# Point mutations in a minibinder against a blue copper domain protein

The target is a blue (type 1) copper domain-containing protein from a Gammaproteobacteria bacterium.

Target sequence: MKKTTQLLGIFLGAVWLNLAAAGNDVVNVEELDIEYAPDAITLQLGQTLHLVNKDPFFHNSRISVLKADGSEGTVVMKAKKELPNDETDFKFTKTGKYKIRCMVHDGMTAVVTVTK

Starting minibinder: QKSPFEEFLEYMEEQPASSTSAKMLEIQLELYIEDGVTVSPEQKERILRLFEKFSGDIDRFKNRKGFRFLQ

The predicted pose of the binder on its target:
Amino acid sequence: MKKTTQLLGIFLGAVWLNLAAAGNDVVNVEELDIEYAPDAITLQLGQTLHLVNKDPFFHNSRISVLKADGSEGTVVMKAKKELPNDETDFKFTKTGKYKIRCMVHDGMTAVVTVTK
Amino acid sequence: QKSPFEEFLEYMEEQPASSTSAKMLEIQLELYIEDGVTVSPEQKERILRLFEKFSGDIDRFKNRKGFRFLQ
């Protein structure tokens, strides 16, 4: 391979590296077998929480502030009906801890820790 | 490719008779109906059998507003 071919390969390689370094803006959570997977999530302000309903039935996720005493506070995402294969995106505006709860399945919950 | 509704019926057919299974069947069917699912005659008969298995009182479910298609 002459200099021209090597320069082209380097250019294409640099383009691929730039695309790979574009960042991870999305944190994925699957809803499967009546569970959030994972059910302990850490994300930074500006990242998108992405929920995907992988069950062949409906879920209904609500997100609320998780207080230091373990109780749920202000609702930040209203309960949303999630058809099979529905995708739900949500961005947090404040740091802290939050609880995801499915309103149609008792005990189906996850905890989100939002950092800077 | 199986529809999510067909997969749901298969899932419910694997569940034991219980109040939890009955409640799930009822809630999920209402949600599917609200979303406009098309129920085949074969699927209708399977739903009737599931209600009988889980509750033992199918006439109660047939008379509910969301379940008139079972009549």

All structures and effects on binding are model predictions, and none has been measured.

## 1. P4Y

On a first assessment, P4Y seems to help predicted binding. In binder helix 1, Pro4 rests against target Pro84, and Tyr4 keeps that contact while extending to target Asn85. The larger ring probably covers more of this surface. The candidate becomes the incumbent, on which further mutations are made.

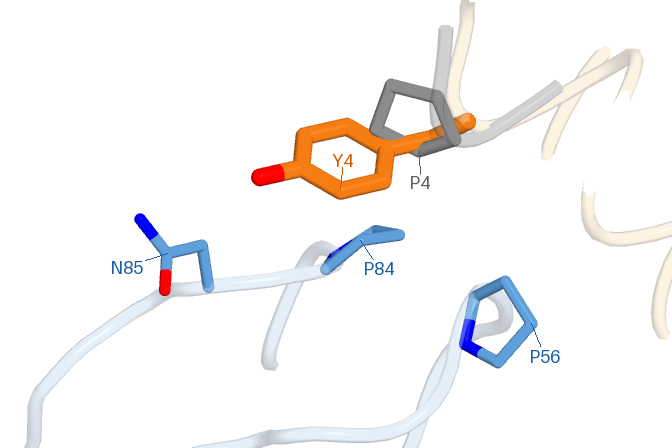
P4Y is shown with target Pro56, Pro84 and Asn85, with the old side chain gray, the new one orange and target residues blue. In every panel, a dashed line is a polar contact in that particular model; a bond that most other predictions lack is treated as absent in the text.

## 2. M24H

Predicted engagement of the target intensifies with M24H. In binder helix 2, Met24 lies against target Ile34 and Phe57. His24 gives up Ile34 but stays on Phe57, and it meets and hydrogen-bonds to target His105. A ring that can both pack and hydrogen-bond plausibly suits this partly polar patch better than methionine. M24H is carried forward.

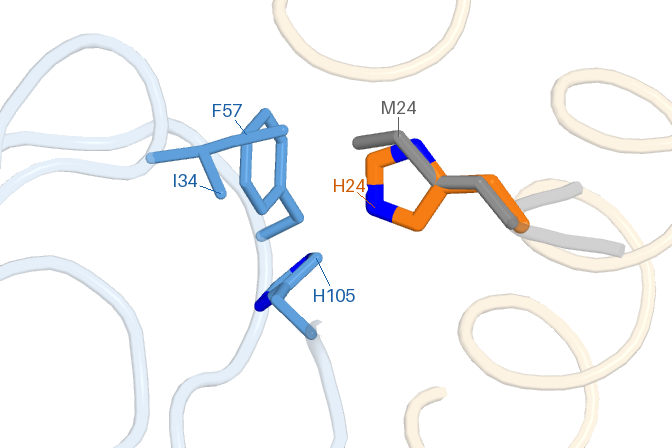
M24H is shown with target Ile34, Phe57 and His105.

## 3. D35N

For D35N, computed binding moves in neither direction. Asp35, in binder helix 2, touches target Phe58 and Leu83, whereas Asn35 touches only Phe58. Neither the negative charge nor the Leu83 contact appears to contribute much, and the incumbent stands.

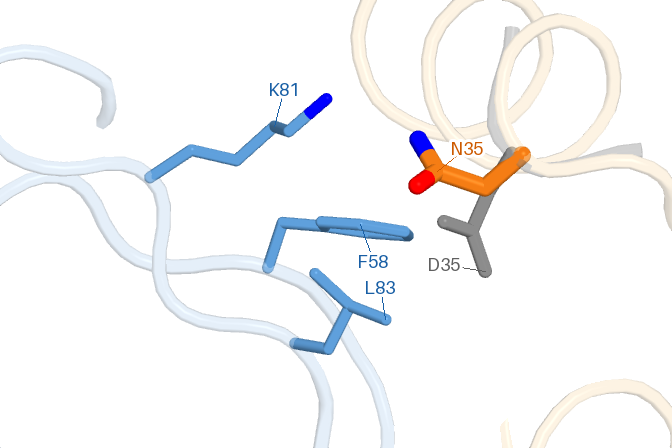
D35N is shown with target Phe58, Lys81 and Leu83.

## 4. L31V

L31V seems to hurt predicted binding. Both side chains contact target Phe58 from binder helix 2, but their neighbours change: binder Ile27 gains contact with Phe58, while binder Tyr32 and Asp35 lose it. The shorter, β-branched valine may alter how the helix sits against this ring. The incumbent keeps Leu31.

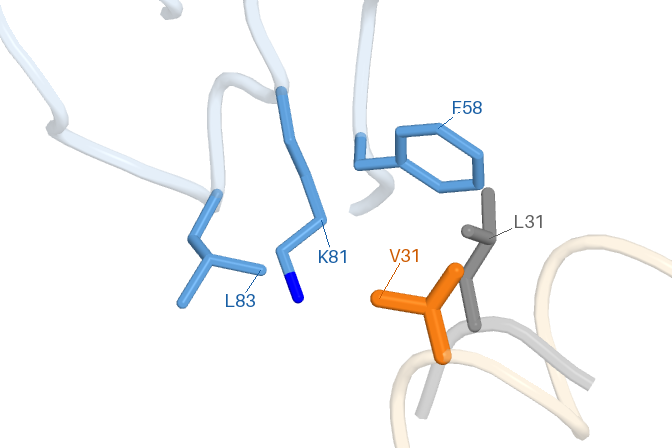
L31V is shown with target Phe58, Lys81 and Leu83.

## 5. L31K

Modelled engagement of the target wanes sharply with L31K. Like the leucine it replaces, binder Lys31 lies against target Phe58, and it adds a hydrogen bond to target Asn60. The cost of placing a charge in a hydrophobic contact probably outweighs that bond. The candidate is set aside.

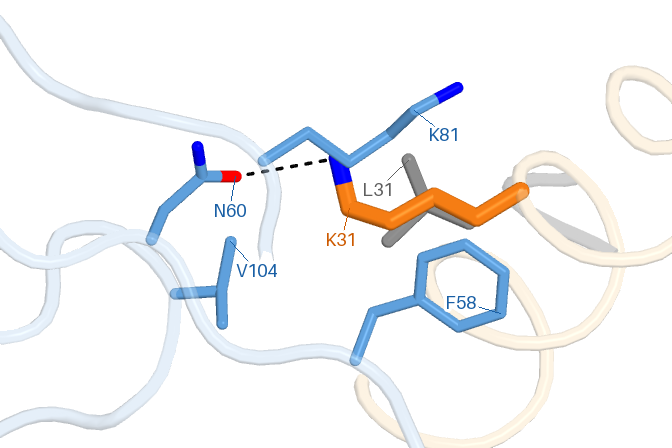
L31K is shown with target Phe58, Asn60, Lys81 and Val104.

## 6. F8M/Y11K

For F8M/Y11K, the direction of predicted binding is upward. In binder helix 1, Phe8 and Tyr11 both lean on target Phe57, as do their replacements. Met8 also reaches target Pro56, and Lys11 forms a salt bridge with target Asp33.

Flexible methionine may follow the surface more closely than a rigid ring, and lysine can lay its aliphatic stem on Phe57 while pairing its charge. Neither mutation is tested alone, so the gain cannot be divided between them. Both join Y4 and His24 in the incumbent.

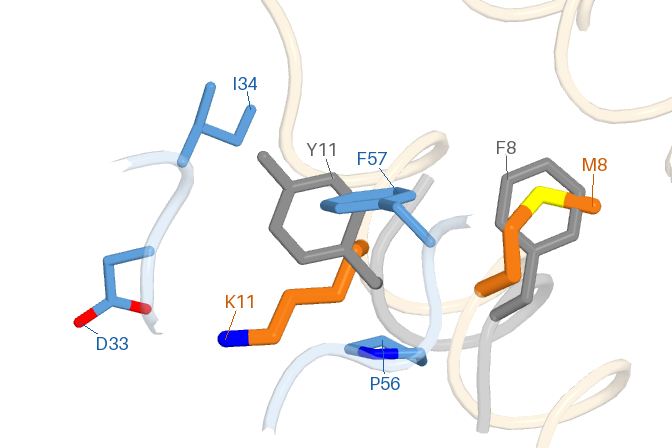
F8M/Y11K is shown with target Asp33, Ile34, Pro56 and Phe57.

## 7. Q15F

Q15F appears to hurt binding in the model. Gln15 lies in a binder loop and has no persistent contact with the target, whereas Phe15 reaches target Phe57. The added contact does not explain the decline, although a bulky hydrophobic residue may suit the loop poorly. Gln15 is retained.

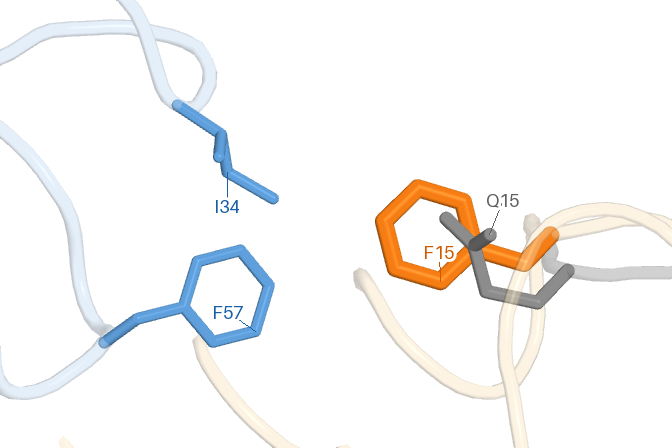
Q15F is shown with target Ile34 and Phe57.

## 8. F54L

Engagement of the target by the F54L candidate is predicted to wane. Position 54, in binder helix 3, makes no lasting contact with the target as either residue. Elsewhere, binder Tyr4 loses target Asn85. Phe54 may support the fold that positions the binding helices, but the contacts do not establish this. The incumbent is unchanged.

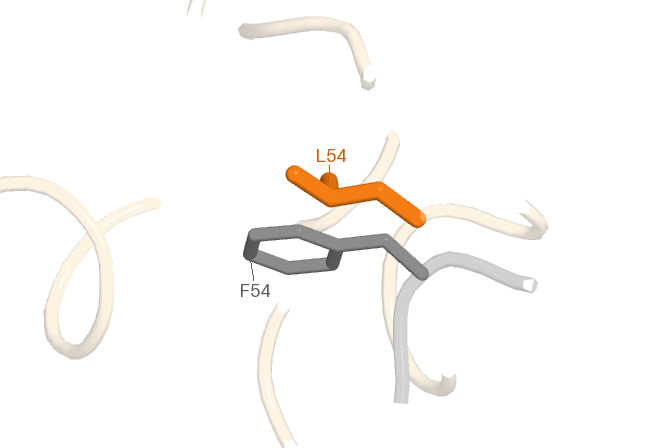
F54L is shown with no target residue near enough to be drawn.

## 9. Q15F/L31A

With Q15F/L31A, computed binding moves downward. Phe15 in the binder loop again meets target Phe57, and Ala31 in binder helix 2 still touches target Phe58. Binder Lys11 gains target Pro56, while binder Tyr4 loses target Asn85 and binder Asp35 loses target Phe58. Q15F is already unfavourable alone, so this candidate leaves the effect of the alanine unresolved. Neither mutation is kept.

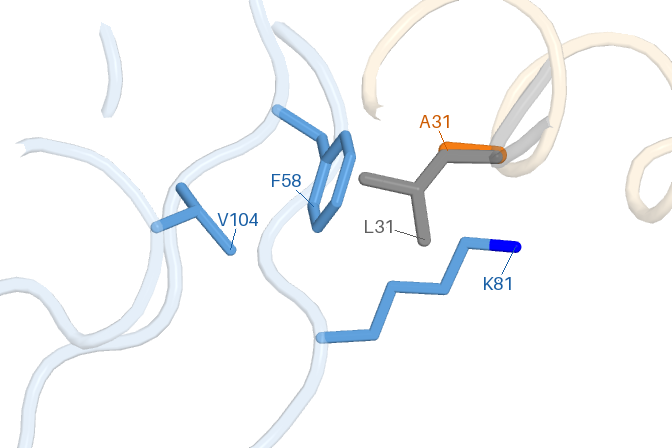
The L31A mutation of this pair is shown with target Phe58, Lys81 and Val104.

## 10. L31A

Taken alone, L31A seems to hurt predicted binding. Binder Ala31 remains in contact with target Phe58, and binder Tyr4 again loses target Asn85. A methyl group presumably covers less of the ring than leucine does. Together with the valine and lysine candidates, this suggests that the position needs both reach and hydrophobicity. Leu31 stays.

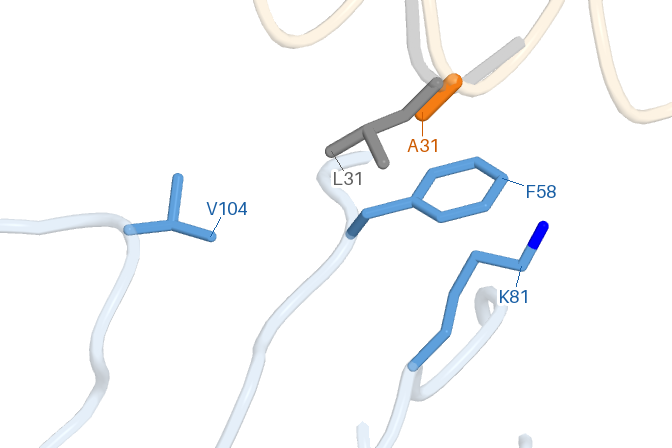
L31A is shown with target Phe58, Lys81 and Val104.

## 11. Y4M

Modelled engagement of the target weakens with Y4M. Binder Tyr4 covers target Pro84 and Asn85, whereas Met4 keeps Pro84 and exchanges Asn85 for target Pro56. Binder Leu31 also picks up target Lys81. The new contacts apparently do not make up for a flat ring spanning Pro84 and Asn85, and the incumbent retains Tyr4.

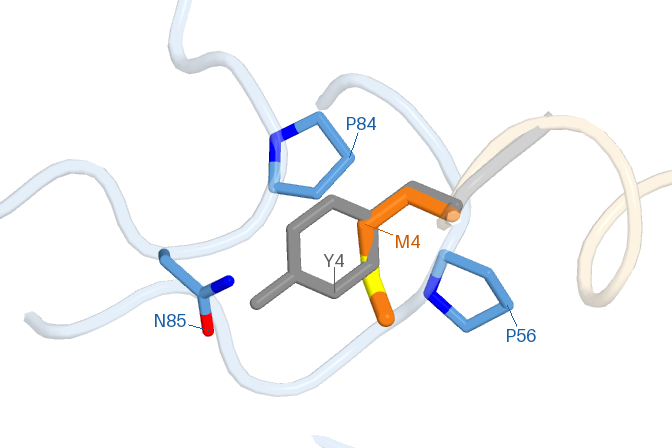
Y4M is shown with target Pro56, Pro84 and Asn85.

## 12. M8Y/L31F

For M8Y/L31F, the direction of predicted binding is steeply downward. In the incumbent, binder Met8 sits against target Pro56 and Phe57, and binder Leu31 against target Phe58. The candidate cannot be placed reliably on the target, so its contacts are unknown. Bulky rings on both helices may crowd the interface, but neither mutation can be singled out. Both are discarded.

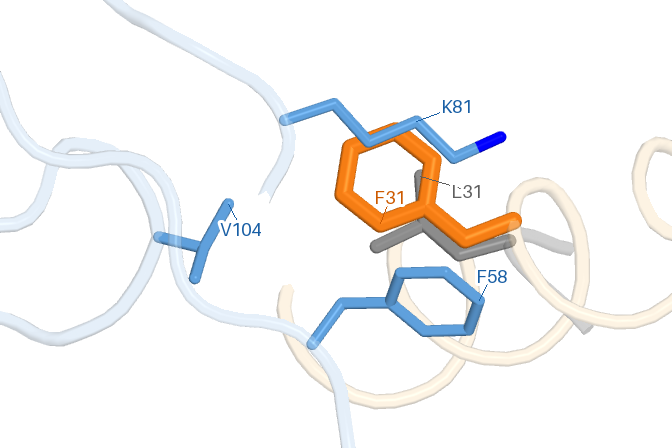
The L31F mutation of this pair is shown with target Phe58, Lys81 and Val104.

## 13. D35N

Repeated on the incumbent that now carries F8M/Y11K, D35N seems neutral for predicted binding. This time binder Asn35 preserves the contacts of Asp35 with both target Phe58 and Leu83. The similarly sized acid and amide thus appear interchangeable in both backgrounds. Asp35 remains in place.

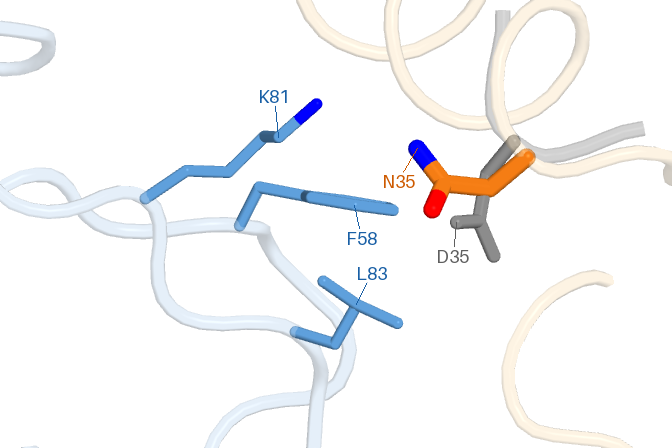
D35N is shown with target Phe58, Lys81 and Leu83.

## 14. Q28Y

Predicted engagement of the target falls off sharply with Q28Y. From binder helix 2, Gln28 lies against target Phe57 and Phe58 and hydrogen-bonds to the Phe58 backbone. The model finds no dependable binding arrangement for the tyrosine candidate. A likely reason is that the ring is too large for this site and cannot reproduce the hydrogen bond of the amide. The incumbent keeps Gln28.

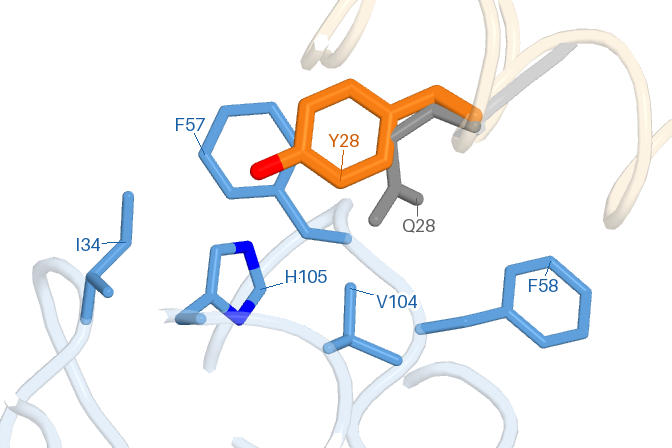
Q28Y is laid onto the earlier design's pose and shown with target Ile34, Phe57, Phe58, Val104 and His105.

## 15. Y4R/K11E

With Y4R/K11E, computed binding moves far downward. Binder Arg4 keeps target Pro84, trades target Asn85 for Pro56, and hydrogen-bonds to the backbone of target Lys54 and Asp55. Binder Glu11 still touches target Phe57, but the salt bridge to target Asp33 is gone.

Repulsion between Glu11 and Asp33 is a plausible cause, as is removal of the tyrosine ring, and the candidate does not separate them. The new hydrogen bonds do not offset the loss, and neither mutation is adopted.

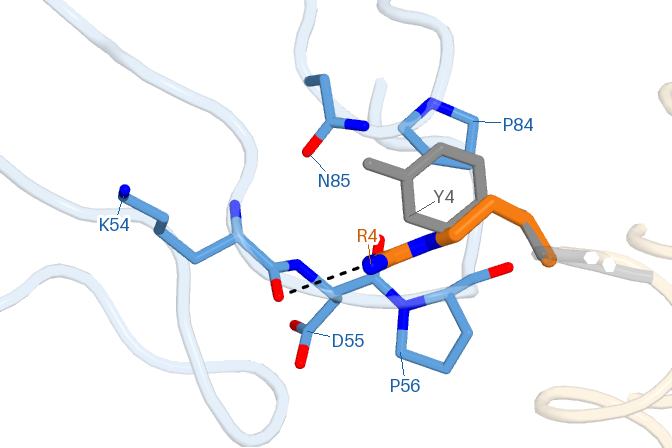
The Y4R mutation of this pair is shown with target Lys54, Asp55, Pro56, Pro84 and Asn85.

## 16. T20K

T20K appears to leave predicted binding unchanged. Neither Thr20 nor Lys20, in binder helix 2, holds a sustained contact with the target, so the added charge probably has no partner there. The incumbent stands.

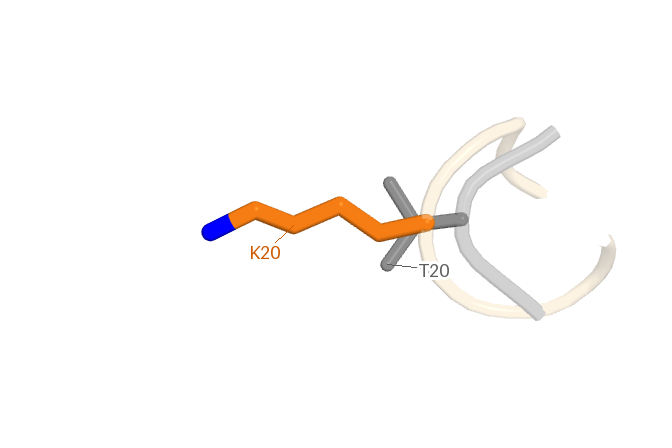
T20K is shown with no target residue near enough to be drawn.

## Final design

The best design overall is candidate 6, which carries P4Y/F8M/Y11K/M24H. Its predicted binding is far better than that of the starting design, and its interface is modelled with confidence.

Final sequence: QKSYFEEMLEKMEEQPASSTSAKHLEIQLELYIEDGVTVSPEQKERILRLFEKFSGDIDRFKNRKGFRFLQ

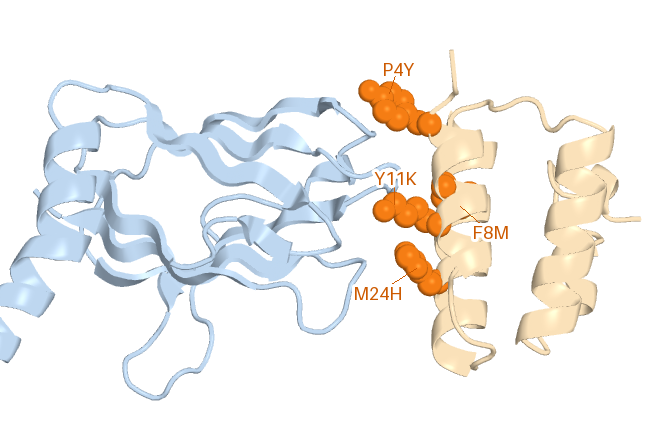
The whole final complex is shown with the target in pale blue, the binder in pale orange and the side chains that differ from the start as orange spheres.

## What the target wants from a binder

The predictions favour a pair of helices fitted closely around target Pro56, Phe57 and Phe58. On binder helix 2, they favour glutamine at position 28, which touches both phenylalanines and hydrogen-bonds to the target backbone. At position 31 they favour a medium-sized hydrophobic side chain, with leucine outperforming valine, alanine and lysine. Binder Tyr32 contacts target Phe58 and hydrogen-bonds to the Pro56 backbone, while binder Glu7 and Met12 meet target Pro56 and Phe57, respectively. Alternatives at these three positions are untested.

Around this centre, the predictions favour side chains that keep a hydrophobic contact while reaching a neighbouring residue. Binder Tyr4 spans target Pro84 and Asn85, and binder His24 links target Phe57 with a hydrogen bond to His105. Binder Met8 and Lys11, favoured as a pair, stay on target Phe57 while adding Pro56 and a salt bridge to Asp33. Binder position 35 accepts aspartate or asparagine, and position 20 threonine or lysine.

In the binder, the predictions argue most strongly against tyrosine at 28, lysine at 31, and the pairs M8Y/L31F and Y4R/K11E. They also disfavour smaller residues at 31, methionine at 4, phenylalanine at loop position 15, and leucine in place of Phe54 outside the interface. Several disfavoured candidates gain contacts or hydrogen bonds, so a new interaction is expected to help only when the size and charge of the side chain also suit the site.